The target is 5-carboxymethyl-2-hydroxymuconate isomerase from Streptomycetaceae.

Target sequence: MPHLTVEYSANTAGSFDPRSLAEDLHQAVVTIAGGRAGGCKTRFVRQDEVYIADGSPHYAMVHLEIALLSGRTAETKRALSAAAIDLLRRHVAPMPRFEVQCSVDIRDLDGDAYARHDEPRTEQ

Starting nanobody, numbered sequentially along the chain: DVQLVESGGGLVQPGGSLRLSCAASGRIPDTYWMGWFRQAPGKEREFIGAILQILGITYYAVSEKGRFTISRDNSKNTLYLQMNSLRPEDTAVYYCAAFPSIEALLTGEEGIYWGQGTLVTVSS

Structure prediction before any mutation:
């Protein structure tokens, strides 16, 4: 039940295609960590007001958090963060007037406390 | 049926280079990794690295020191391992593999295809 959050500063808006990025991120989660593609959910959060380092306006950020049910190996999480940071780098278009700082964090969801319910689609 | 056949092994002097090939017969899904492993006498099988075609991602084991490069020629359905600056401790049987995810590989899950192996001997 991977949950992905792409948090980005407003000055990076339009530098990547959210749909294209999410498709690649979901494929990376499945091919690295296993599980079902249908369980991945990605949300995009624009941050209109940020303060990065000394506050200079040339700084920009894109931060990805990937939350997985606990139990994956540390090497799997390292492989996933490496693949995810590479995908961010490839998707975010060059912005020569900015220093774009990208980061990825992999965290565990507590499987004993995680709950879900899917309401099935019964009509087209 | 998928079959993987390695070739290109042999005797090489320390400091030399060698390129291994893995020919795949049958259909391997684009969502599978293809990668290289080695096993030295008396040692456990060691992951070297793998490439995932659908995302264009190459992942190398943490222990990999940058002397080896993995590539793939889709027109020939062939995986390559370029090995440079070879040392006597690189002497091993080298295996090609195809697998559905990094986690499946690391936990020994089903669905992994293995080649027969090719011997590389690094000696004066």

All structures here are computed models of the complex, and all binding outcomes are predictions drawn from them, not measurements.

The first variant, Y59D in CDR2, came out far behind the starting design, the initial reference, in the prediction. Y59 had hydrogen-bonded to target R78 and packed against R78 and A79. With aspartate, the binder could not be placed reliably. A negative charge might seem a good match for arginine, but it apparently could not replace the reach and surface of the ring.

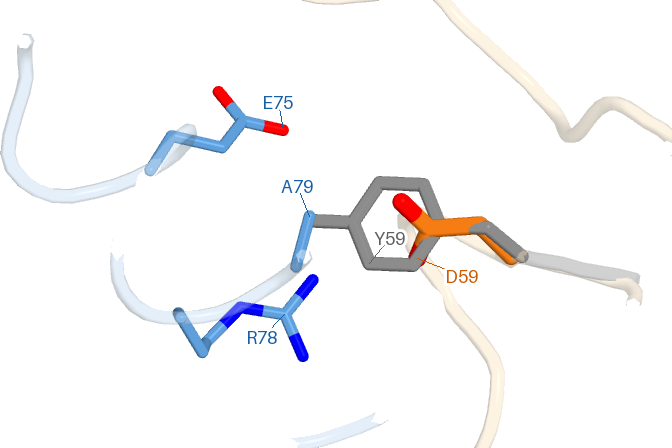
Y59D laid onto the reference pose, with the old side chain in gray, the new one in orange and target E75, R78 and A79 in blue. Only one of the repeated predictions is pictured each time, with dashes for its possible hydrogen bonds; the text follows the consensus of the predictions, so the two can differ.

With P100Y in CDR3, predicted affinity fell. The proline had only grazed target T31, and the variant had no dependable binding pose. Since there was little contact to lose, the cost may have come from removing proline's restraint on the loop or from accommodating a bulky ring.

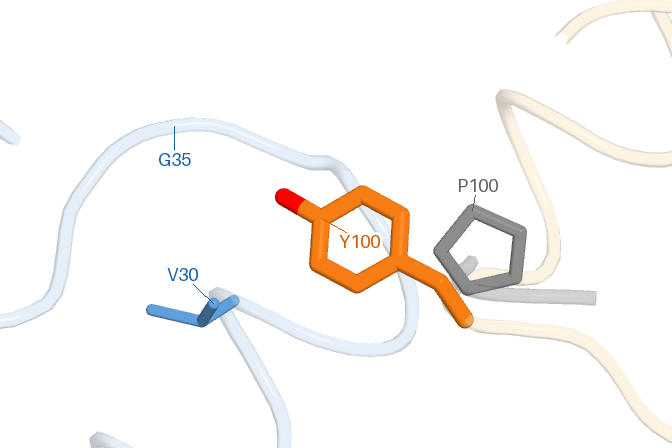
P100Y, shown with target V30 and G35.

Y59F was inferior to the reference by the score. Phenylalanine keeps the ring but lacks the hydroxyl that can hydrogen-bond to target R78, and the modeled pose became uncertain. The setback was milder than with aspartate, suggesting that both ring and hydroxyl contribute.

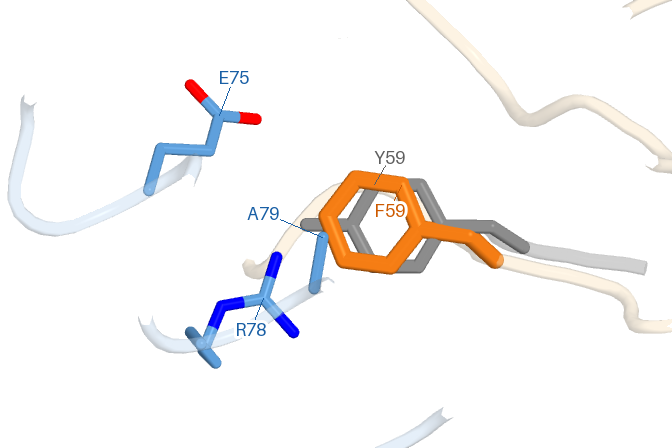
Y59F beside target E75, R78 and A79.

Predicted affinity dropped sharply with S101D in CDR3. The small serine had rested against target T31 and I32, near the end of a helix, whereas aspartate yielded no convincing complex. Backbone carbonyls at a helix's C-terminal end make poor neighbors for a carboxylate, which may explain the penalty.

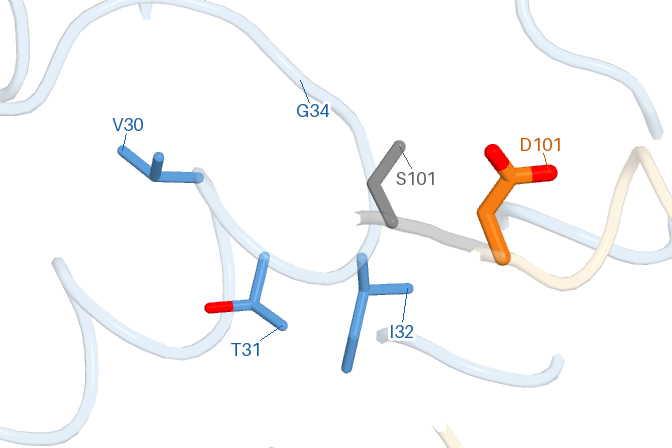
S101D with target V30, T31, I32 and G34.

The CDR2 mutation I54N was expected to reduce affinity. Asparagine lay against target Q27 just as isoleucine had. Elsewhere, binder I57 reached target L87 and binder Y59 gained a hydrogen bond to target E75. These contacts do not explain the decline, though a polar amide may be costlier to bury than isoleucine.

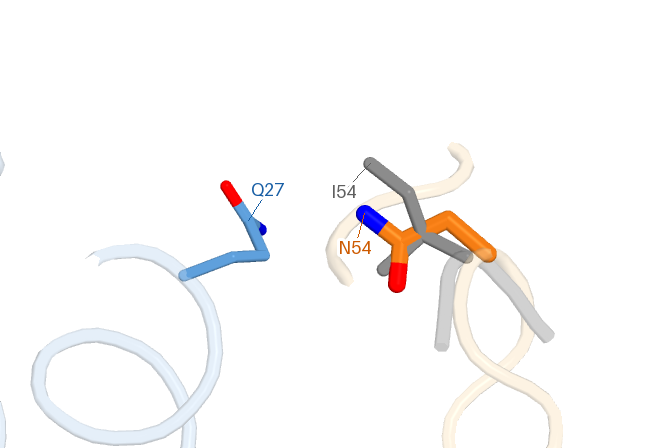
I54N next to target Q27.

L55H, also in CDR2, left predicted affinity much lower. Leucine had covered target D24, Q27 and A28 along one helix while its backbone hydrogen-bonded to target R90. No trustworthy pose emerged with histidine, whose flat, polar ring probably fitted this surface less well than an aliphatic side chain.

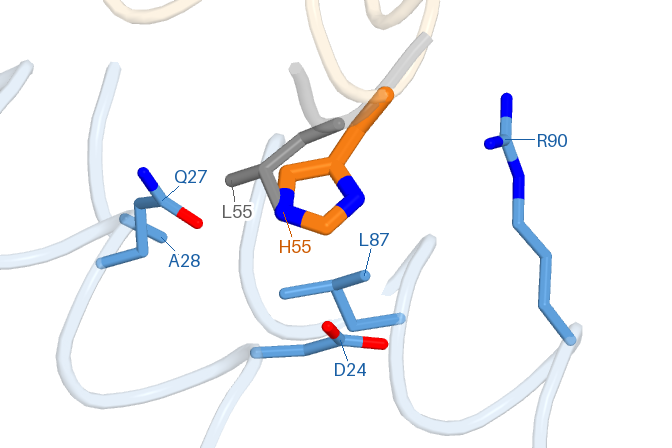
L55H among target D24, Q27, A28, L87 and R90.

L106Q in CDR3 came out about level in the prediction. Glutamine kept leucine's contact with target E75 and also touched T73. Binder Y59 added packing and a hydrogen bond to target E75, and the backbone of binder E103 bonded to target T76. The extra contacts brought no clear benefit, so the reference kept leucine.

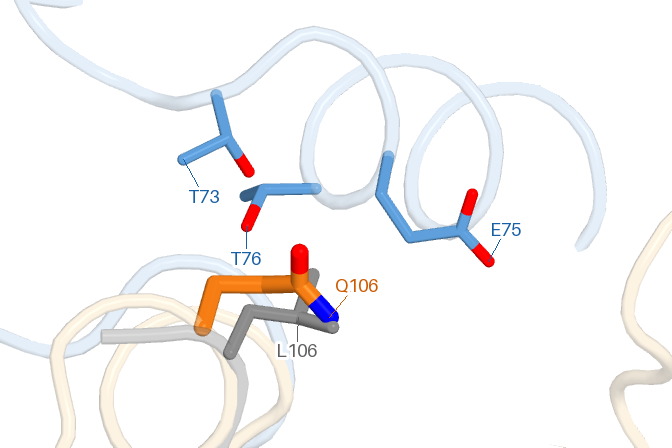
L106Q with target T73, E75 and T76.

Predicted affinity was essentially unchanged by E103Q in CDR3. Both residues made a backbone-to-backbone hydrogen bond with target I32, lay against target A33, R72 and T76, and bonded to T76. The hydrogen bond to target T73 shifted to that residue's backbone. Shape and hydrogen bonding therefore seemed to matter more than charge, and glutamate stayed.

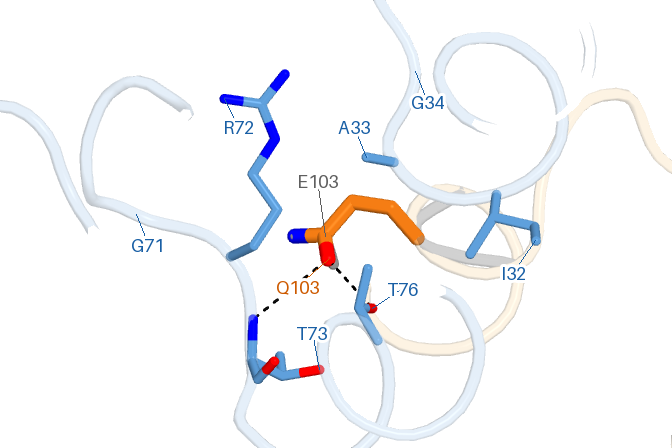
E103Q amid target I32, A33, G34, G71, R72, T73 and T76.

Y59P was far inferior by the score. Where tyrosine had engaged target R78 and A79, proline left the binder without a well-defined placement. It offers neither an aromatic ring nor a hydroxyl, and it may also have distorted the local backbone.

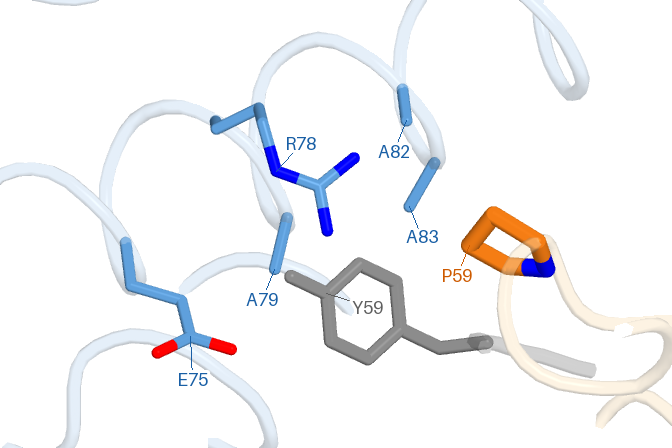
Y59P overlaid on the reference pose, with target E75, R78, A79, A82 and A83.

L52F in CDR2 made little difference to predicted affinity and was not kept. Leucine had contacted target T31, while phenylalanine spanned both T31 and Q27, and binder W33 gained a further hydrogen bond to target T31. The site appeared to have room for a larger hydrophobic residue without rewarding it.

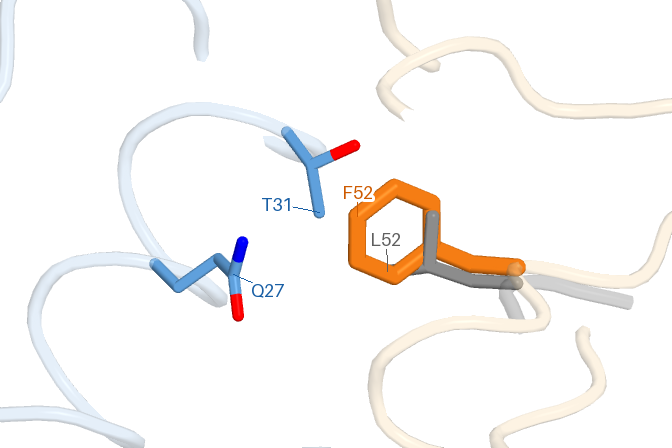
L52F alongside target Q27 and T31.

With I57F in CDR2, predicted affinity rose. Isoleucine had touched only target A83, but phenylalanine reached A28 and I32 on one target helix and A83 and L87 on another. The larger ring plausibly covered this hydrophobic patch more fully, outweighing a lost contact between binder V62 and target R78. This variant became the reference.

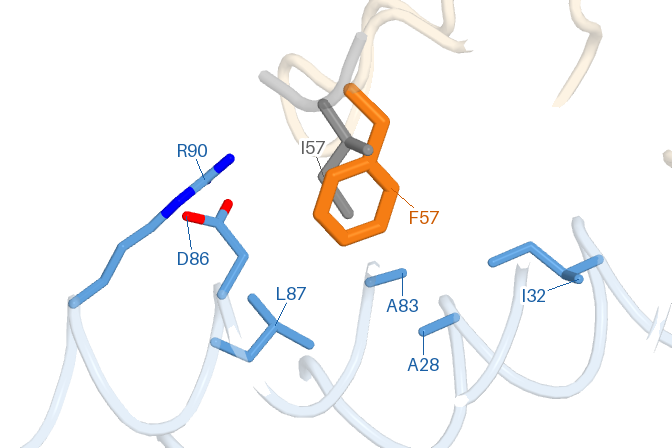
I57F with target A28, I32, A83, D86, L87 and R90.

Added to that reference, G56R in CDR2 came out ahead in the prediction. Like glycine, arginine only brushed target R90. The differences lay nearby: binder F57 gave up target L87 for A82 and D86, and binder Y59 gained packing against target R78. The benefit may thus have been indirect, perhaps because replacing a flexible glycine adjusted the loop. The reference now carried G56R/I57F.

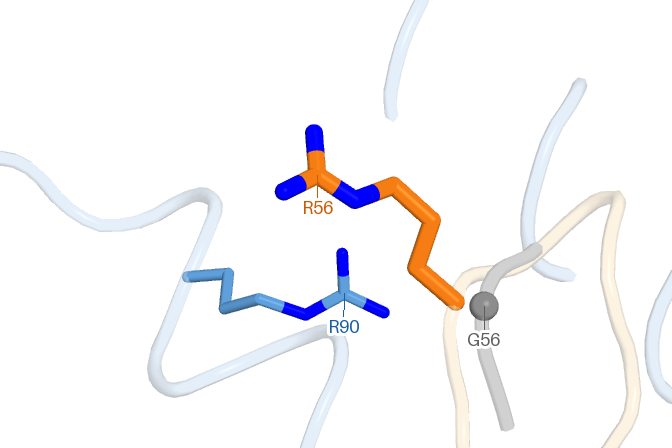
G56R near target R90.

On this background, Y59A was expected to reduce affinity greatly. In the reference, tyrosine hydrogen-bonded to target E75 and lay across E75, R78, A79 and A82, whereas alanine made no lasting contact. Contacts of binder V62 with target R78 and binder L106 with target T73 also disappeared, as did the bond from binder E103 to the T73 backbone. The tyrosine seemed to brace this whole side of the interface.

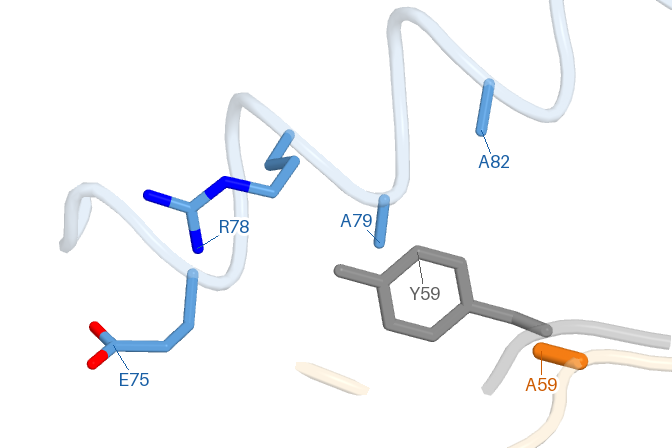
Y59A facing target E75, R78, A79 and A82.

Predicted affinity was higher with L105G in CDR3. Neither leucine nor glycine touched the target consistently. The backbone of binder framework residue V62 gained a hydrogen bond to target E75, while binder L106 lost contact with target T73. These shifts give no clear explanation, although glycine may have let the loop settle more comfortably. The mutation joined the reference.

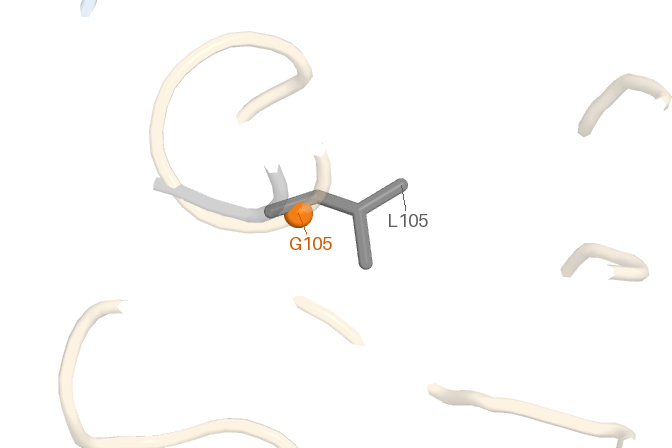
L105G, with no target residue close enough to be drawn.

I102W in CDR3 fell far behind in the prediction. Isoleucine had nestled against target I32 and A79 while its backbone paired with those of target T31 and I32. Tryptophan kept that packing, reached target E75 and T76 and hydrogen-bonded to T76, but the backbone pairing vanished. So did the backbone bonds from binder Y60 and V62 to target R78 and E75, respectively, and the contact of binder S101 with target T31. The bulky ring probably wedged the two backbones apart.

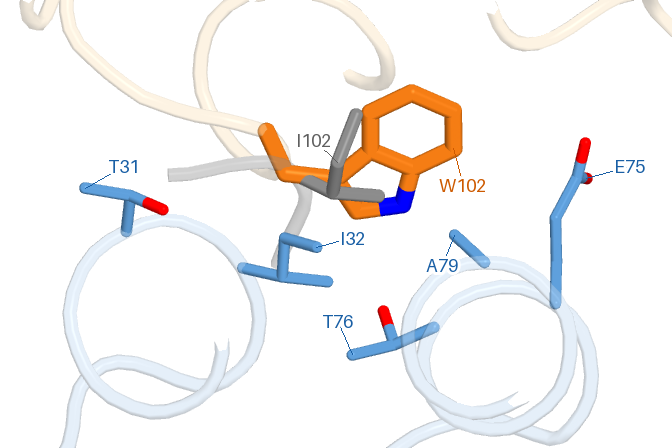
I102W among target T31, I32, E75, T76 and A79.

The best design overall was G56R/I57F/L105G, with a confidently modeled interface and a predicted affinity far higher than that of the start.

Its sequence: DVQLVESGGGLVQPGGSLRLSCAASGRIPDTYWMGWFRQAPGKEREFIGAILQILRFTYYAVSEKGRFTISRDNSKNTLYLQMNSLRPEDTAVYYCAAFPSIEAGLTGEEGIYWGQGTLVTVSS

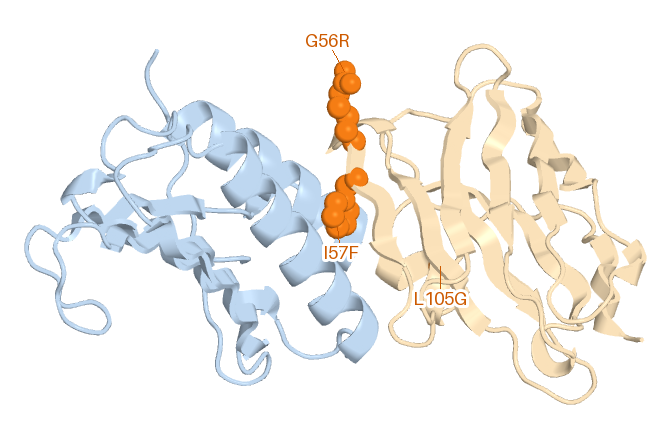
The whole final complex, with the target in pale blue, the binder in pale orange and the side chains that differ from the start as orange spheres.

The predictions favor a binder that covers two target helices with closely fitting side chains while preserving backbone hydrogen bonds. On the helix running from target E75 to R90, they favor phenylalanine at binder position 57 and tyrosine at 59, where every replacement did worse, with support from the backbones of framework Y60 and V62. On the helix from target D24 to A33, they favor aliphatic residues at binder positions 54 and 55 and accept leucine or phenylalanine at 52, alongside the untested binder W33.

In CDR3, the preferred arrangement is proline at 100, a small neutral serine at 101 and a moderately sized hydrophobic residue at 102 that lets the backbone meet target T31 and I32. Position 103 can hydrogen-bond through glutamate or glutamine, and 106 accepts leucine or glutamine. Binder R56 and G105 are favored despite making little or no direct contact, possibly through loop shape.

The predictions argue against replacing binder Y59, putting aspartate at 101, making 54 or 55 polar, or placing large aromatics at 100 or 102. Added side-chain contacts did not reliably raise predicted affinity, and they were a poor trade when backbone hydrogen bonds were lost.